Substitutions in a minibinder against gamma-glutamylcyclotransferase

The target is gamma-glutamylcyclotransferase from Eubacteriales.

Target sequence: MYFAYGSNLNLGQMAVRCPMAQLVRRAVLEGYELAFRCGVLTILPKEGGRIDGILWKVNDRDERALDRYEGYPHLYTKELLPVQTDSGPQTVVAYVMTAPYCEKAQPPTSTYLQTVLTGYRLAGFDLDAVLQAAAKARDVQEQSRKRCHPGTER

Starting binder sequence: MLEEMERVARETIEEVKKKVPSVTAKIYKMRDAVVLVLLFGDGMMFFRMRDGGKVEVLIKRPNLSPDLKEMSERVFKRVLKKEFPDYKD

In silico complex, binder last:
Amino acid sequence: MYFAYGSNLNLGQMAVRCPMAQLVRRAVLEGYELAFRCGVLTILPKEGGRIDGILWKVNDRDERALDRYEGYPHLYTKELLPVQTDSGPQTVVAYVMTAPYCEKAQPPTSTYLQTVLTGYRLAGFDLDAVLQAAAKARDVQEQSRKRCHPGTER
Amino acid sequence: MLEEMERVARETIEEVKKKVPSVTAKIYKMRDAVVLVLLFGDGMMFFRMRDGGKVEVLIKRPNLSPDLKEMSERVFKRVLKKEFPDYKD
Repeated sequence: MYFAYGSNLNLGQMAVRCPMAQLVRRAVLEGYELAFRCGVLTILPKEGGRIDGILWKVNDRDERALDRYEGYPHLYTKELLPVQTDSGPQTVVAYVMTAPYCEKAQPPTSTYLQTVLTGYRLAGFDLDAVLQAAAKARDVQEQSRKRCHPGTER
Repeated sequence: MLEEMERVARETIEEVKKKVPSVTAKIYKMRDAVVLVLLFGDGMMFFRMRDGGKVEVLIKRPNLSPDLKEMSERVFKRVLKKEFPDYKD
């Protein structure tokens, strides 16, 4: 079981990337929050945090395809994480961004953001967590610009 | 209600294939929703049906031609109304 919380919620992308993947059910990861790092999503520990996602059942071919798109093991690694489902708790695999990439706050491109938001809409998830994570990454980037290139904000 | 929504998705695929034999498709089922994905080369289209008969049409660009969009919507609505006669837009 693989827990998707980012672009792999996009059913159109999954239909192309992993044609044999089976959507199993929705799940919630507790104790984490979404963050944009290097322009793409990861998860970070956060007391009281919750992340919506989908459980996928993938075969070996589709897992190799996921590993390629995730840049495993260099950009993302695989972690075993407990999620909550309507059938009870379950331990699943998730892709989690590695150091040092997980340290660079950077907002997504418009295109990547829309890909993720479409996935959230198709799954019936609230968009707020993604939008908040994007806004936070923009704020961090903007503070760096002010420190290096002070200017008037209106 | 999932079975009825899945039948709508399957019949929509059959009808669209009569006009565009190269189309491929995927059906994804959730507890309260069915999503039909139609793949027209590098264009794609989504039909999301929720439990209770609500329908959300989400269209993924960039390369879906207006003719394919209109045809797919017409087929989907016709099939949907057959399975759910009380459905209103």

Every structure described here, and every gain, loss or neutral effect, is computed rather than measured.

Round 1 makes the substitution Met30Phe in the binder's first strand, where methionine lies against target Leu23, Arg26 and Ala123. The variant comes out ahead in the prediction and becomes the template, the design on which further substitutions are made. Phenylalanine keeps those neighbours and adds target Leu11, Ile54 and Leu122, probably because its ring fills this largely nonpolar patch more fully.

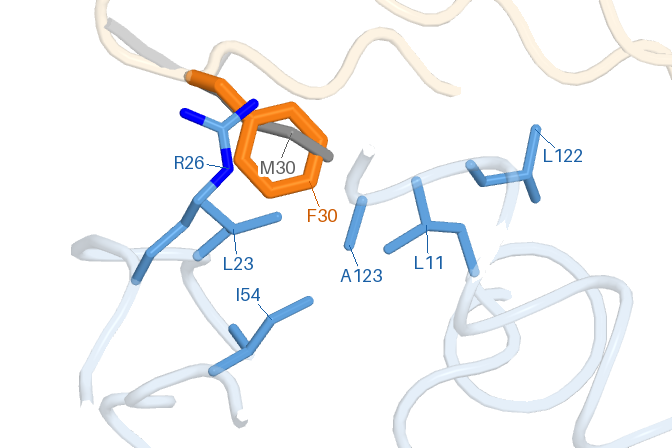
Met30Phe, with the old side chain in gray, the new one in orange, and target Leu11, Leu23, Arg26, Ile54, Leu122 and Ala123 in blue. The close-ups each come from a single predicted structure, whose polar contacts are dashed; the text follows the consensus of the predictions, so the two can differ.

Round 2 tries Phe46Gly in the third strand, where the ring covers target Gly12, Thr118 and Leu122. Binding is predicted to be weaker, so the template stands. Glycine makes no lasting contact, and binder Tyr28 and Phe30 lose touch with target Ala15 and Leu122, respectively. Removing the side chain likely leaves a gap against the target's helices, and glycine also tends to destabilize strands.

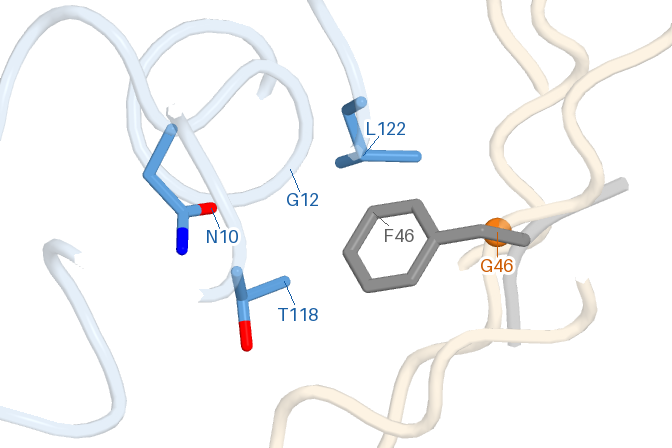
Phe46Gly, with target Asn10, Gly12, Thr118 and Leu122.

Round 3 introduces Lys60Glu in the fourth strand, replacing a lysine that hydrogen-bonds to target Thr115. By the model, this design is more likely to bind, and it takes over as the template. The glutamate rests on target Thr118 and forms a salt bridge with target Arg121, whose backbone gains a hydrogen bond from binder Arg48. Placing a negative charge beside the target's arginine plausibly explains the gain, which comes even though binder Phe30 lets go of target Leu11 and Leu122.

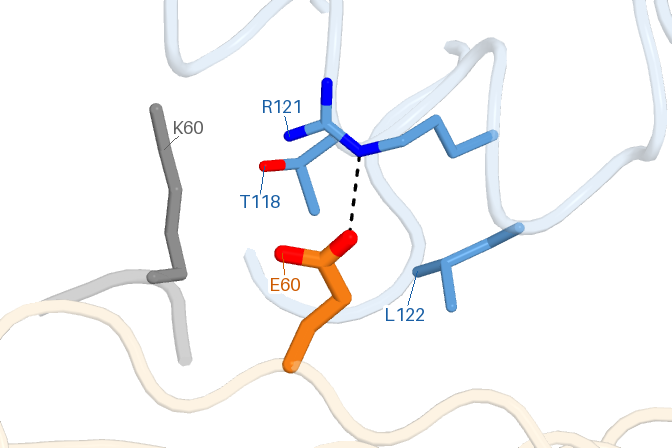
Lys60Glu, with the old binder laid onto the new pose beside target Thr118, Arg121 and Leu122.

Round 4 tests Phe30Asn, at a ring that now touches target Leu23, Arg26, Ile54 and Ala123. The variant comes out far behind in the prediction and is dropped. The model cannot place this binder reliably, so its contacts are unknown. A short polar amide is presumably a poor match for the nonpolar patch.

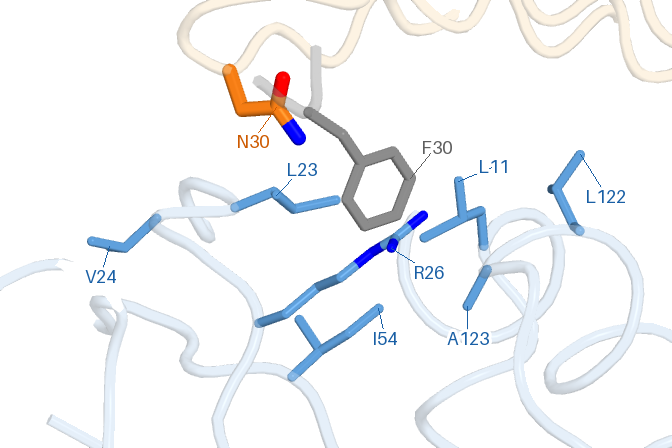
Phe30Asn, with target residues including Leu23, Arg26, Ile54 and Ala123.

Round 5 makes Ala33Ser in the second strand, where alanine has no consistent contact with the target. The design is predicted to bind much more weakly, and alanine stays. Serine only grazes target Arg26. Binder Arg48 moves near that same positive residue and switches its hydrogen bond from the backbone of target Arg121 to that of Leu122, while binder Tyr28 loses target Ala15. These small shifts do not readily explain so large a drop.

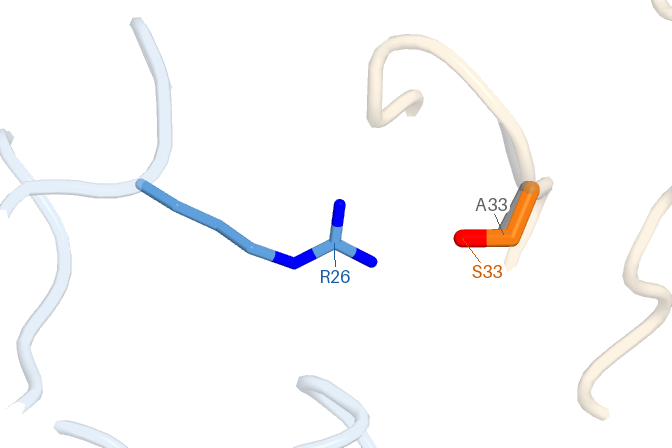
Ala33Ser, with target Arg26.

Round 6 applies Phe46Ala to the ring lying over target Gly12, Thr118 and Leu122. The model rates the result less likely to bind, and it is set aside. Alanine reaches only target Leu122, and the salt bridge from binder Glu60 to target Arg121 disappears. As with glycine, the residue seems too small to cover this surface.

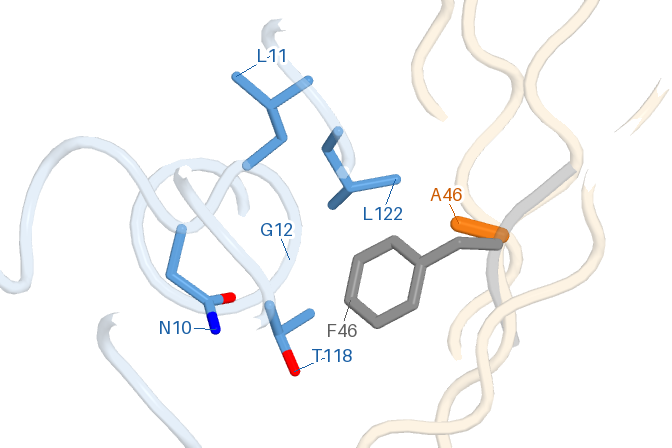
Phe46Ala, with target Asn10, Leu11, Gly12, Thr118 and Leu122.

Round 7 pairs Arg31Glu with Pro62Glu. The arginine, in a binder loop, leans on target Asp86 and forms a salt bridge with it, while the proline, in the fourth strand, has no regular target partner. In the prediction the pair comes out ahead, and both substitutions enter the template. Binder Glu62 hydrogen-bonds to target Asn10, and binder Met44 and Leu58 pick up target Gln13 and Leu122, respectively. Binder Glu31 now sits near the like charge of target Asp86. The new contacts may outweigh that repulsion, but neither substitution is tested alone, so neither can take the credit.

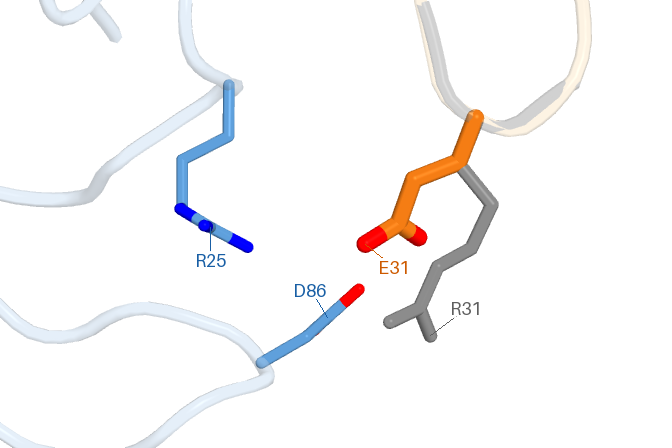
Arg31Glu, with target Arg25 and Asp86.

Round 8 tries Met44Arg in the third strand, where methionine lies along target Gly12 and Gln13. Predicted binding is about the same, and the template keeps methionine. Arginine touches the same residues, suggesting that the hydrocarbon part of its side chain can do the same job.

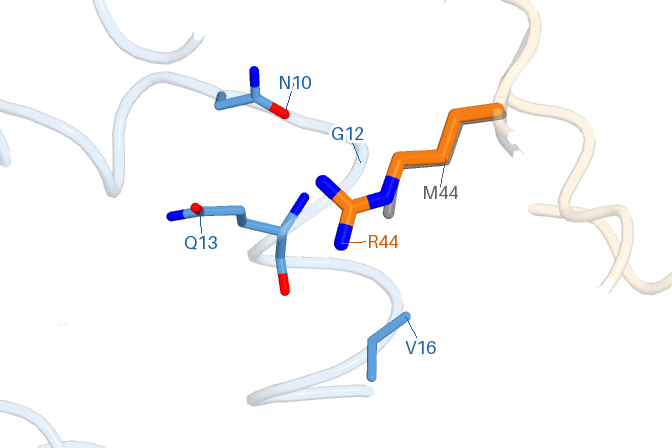
Met44Arg, with target Asn10, Gly12, Gln13 and Val16.

Round 9 makes Lys29Arg in the first strand, at a lysine that just brushes target Leu23. The variant comes out level in the prediction and is not carried forward. Arginine makes the same marginal contact, so exchanging one positive side chain for another probably changes little for the target.

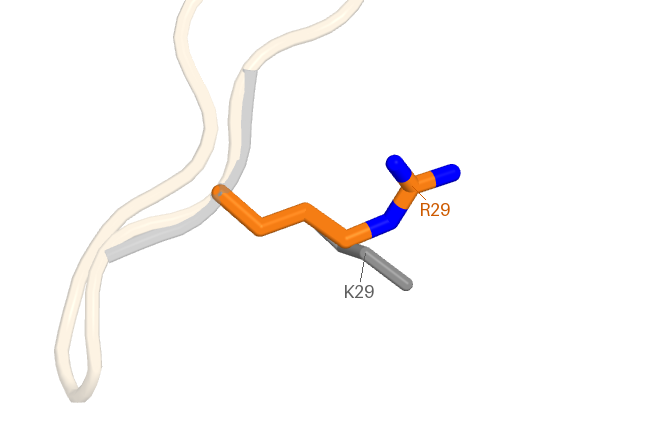
Lys29Arg, with no target residue near enough to be drawn.

Round 10 tests Tyr28Ile, also in the first strand, where tyrosine sits among target Leu11, Ala15, Leu23 and Trp56. This design is predicted to bind more weakly, so tyrosine remains. Isoleucine holds the target's leucines but misses Ala15 and Trp56. Although binder Phe30 and Phe46 both gain contact with target Leu11, that apparently cannot replace the reach of the tyrosine ring.

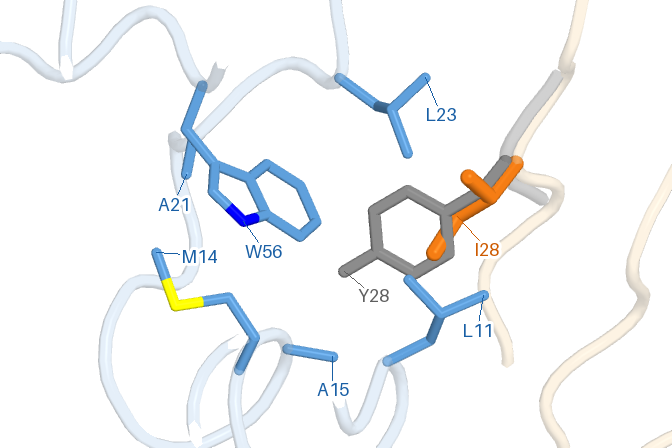
Tyr28Ile, with target residues including Leu11, Ala15, Leu23 and Trp56.

Round 11 combines Ala33Ser and Phe46Met. The alanine has no stable target contact, and the phenylalanine covers target Gly12, Thr118 and Leu122. By the model, the variant is about as likely to bind as the template, which stays. Serine again skims target Arg26, while methionine retains target Gly12 and Leu122, and binder Val37 also reaches that glycine. A long nonpolar side chain may be enough at binder position 46. The large penalty of round 5 does not recur, and either the changed template or the accompanying methionine could be responsible.

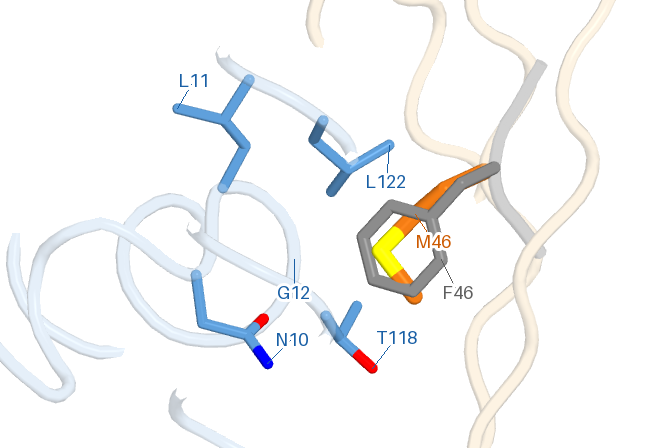
Phe46Met, with target Asn10, Leu11, Gly12, Thr118 and Leu122.

Round 12 introduces Phe30Trp, where phenylalanine meets target Leu23, Arg26, Ile54 and Ala123. The prediction puts it behind the template, and it is dropped. Tryptophan keeps those partners and adds target Arg25 and Leu122, so lost contact is not the explanation. The larger ring may fit the patch less comfortably despite touching more of it.

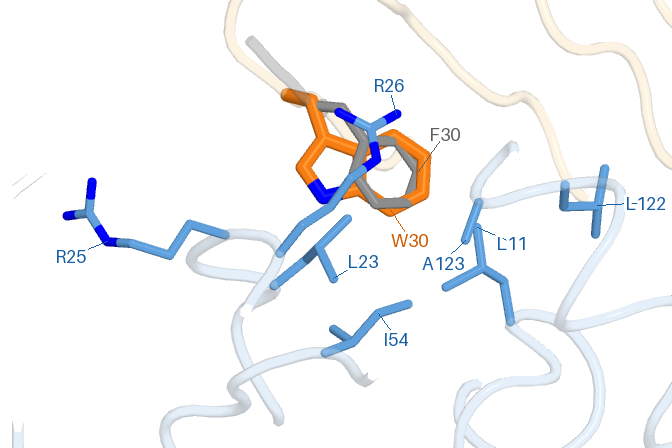
Phe30Trp, with target residues including Leu23, Arg25, Arg26, Ile54, Leu122 and Ala123.

Round 13 makes Arg48Val in the third strand, where arginine rests against target Leu122 and hydrogen-bonds to the backbone of target Arg121. Predicted binding hardly changes, and the template is retained. Valine preserves the leucine contact without the hydrogen bond, which suggests that the bond is dispensable.

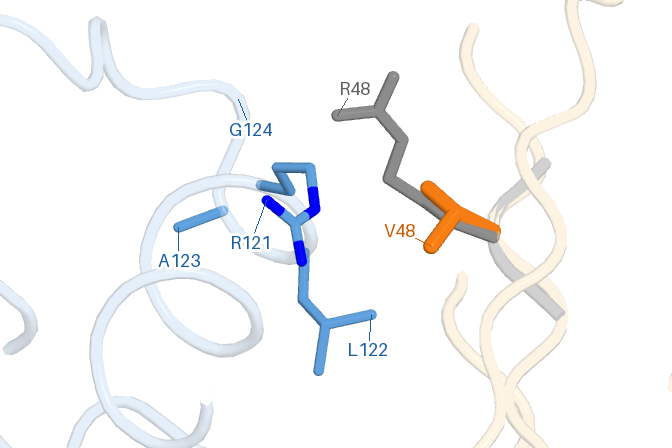
Arg48Val, with target Arg121, Leu122, Ala123 and Gly124.

Round 14 tries Arg48Glu, at the same arginine beside target Arg121 and Leu122. This variant is less likely to bind, by the model, and is not kept. Like valine, glutamate touches target Leu122 and lacks the hydrogen bond, so its charge is the likelier problem. A carboxylate may be poorly accommodated beside a leucine and the backbone carbonyls at the end of a target helix.

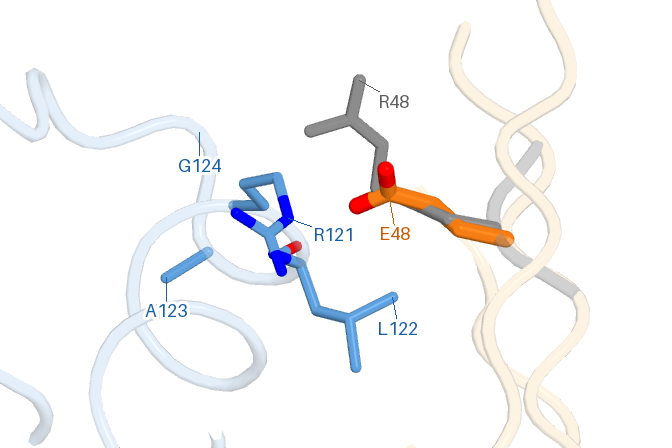
Arg48Glu, with target Arg121, Leu122, Ala123 and Gly124.

Round 15 joins Asp42Gly to Phe46Met. The aspartate, in a binder loop, has no persistent target contact, while the phenylalanine lies on target Gly12, Thr118 and Leu122. The pair comes out roughly even in the prediction, leaving the template unchanged. The new glycine also finds no partner, and methionine keeps all of the ring's contacts. Together with round 11, this suggests that nonpolar bulk matters more here than aromaticity, although methionine is never tested alone.

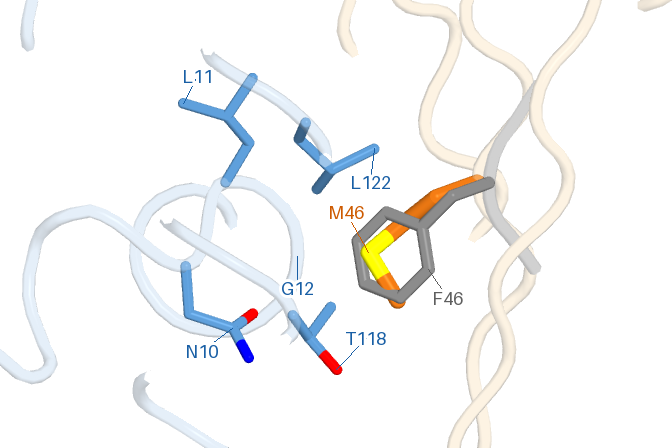
Phe46Met, shown against target Asn10, Leu11, Gly12, Thr118 and Leu122.

The best design overall is the template from round 7, carrying Met30Phe, Arg31Glu, Lys60Glu and Pro62Glu. It comes out far ahead of the start in the prediction, and its interface is modelled with confidence.

Final binder sequence: MLEEMERVARETIEEVKKKVPSVTAKIYKFEDAVVLVLLFGDGMMFFRMRDGGKVEVLIERENLSPDLKEMSERVFKRVLKKEFPDYKD

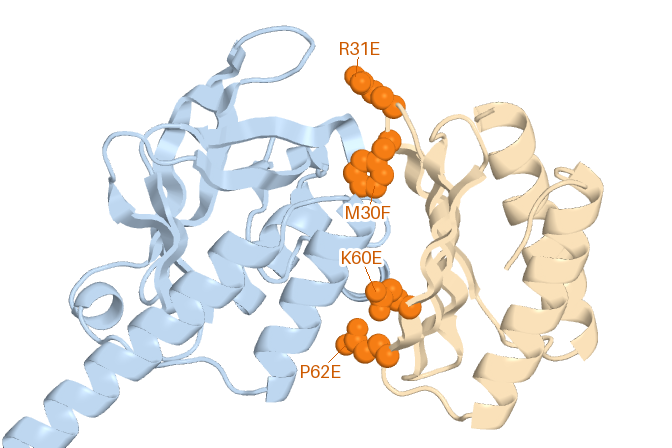
The whole final complex, with the target in pale blue, the binder in pale orange and the side chains that differ from the start as orange spheres.

For this target, the predictions favor a sheet that presents large, mostly nonpolar side chains. They prefer tyrosine at binder position 28, reaching target Ala15 and Trp56, and phenylalanine at 30, against target Leu23, Ile54 and Ala123. At binder position 46, phenylalanine or perhaps methionine suits target Gly12 and Leu122. Binder Val35, Val37 and Leu39, which are never varied, extend this face over target Leu11 and Val16.

Around that core, the predictions favor glutamate at binder position 60, opposite target Arg121. Binder Glu62, which bonds to target Asn10, is supported only together with Glu31, and the salt bridge from binder Asp32 to target Arg26 is present but untested. Binder positions 29 and 44 tolerate arginine, and 48 tolerates valine. The binder residues to avoid, by the model, are glycine or alanine at 46, isoleucine at 28, a small polar or oversized side chain at 30, glutamate at 48 and, at least in one setting, serine at 33.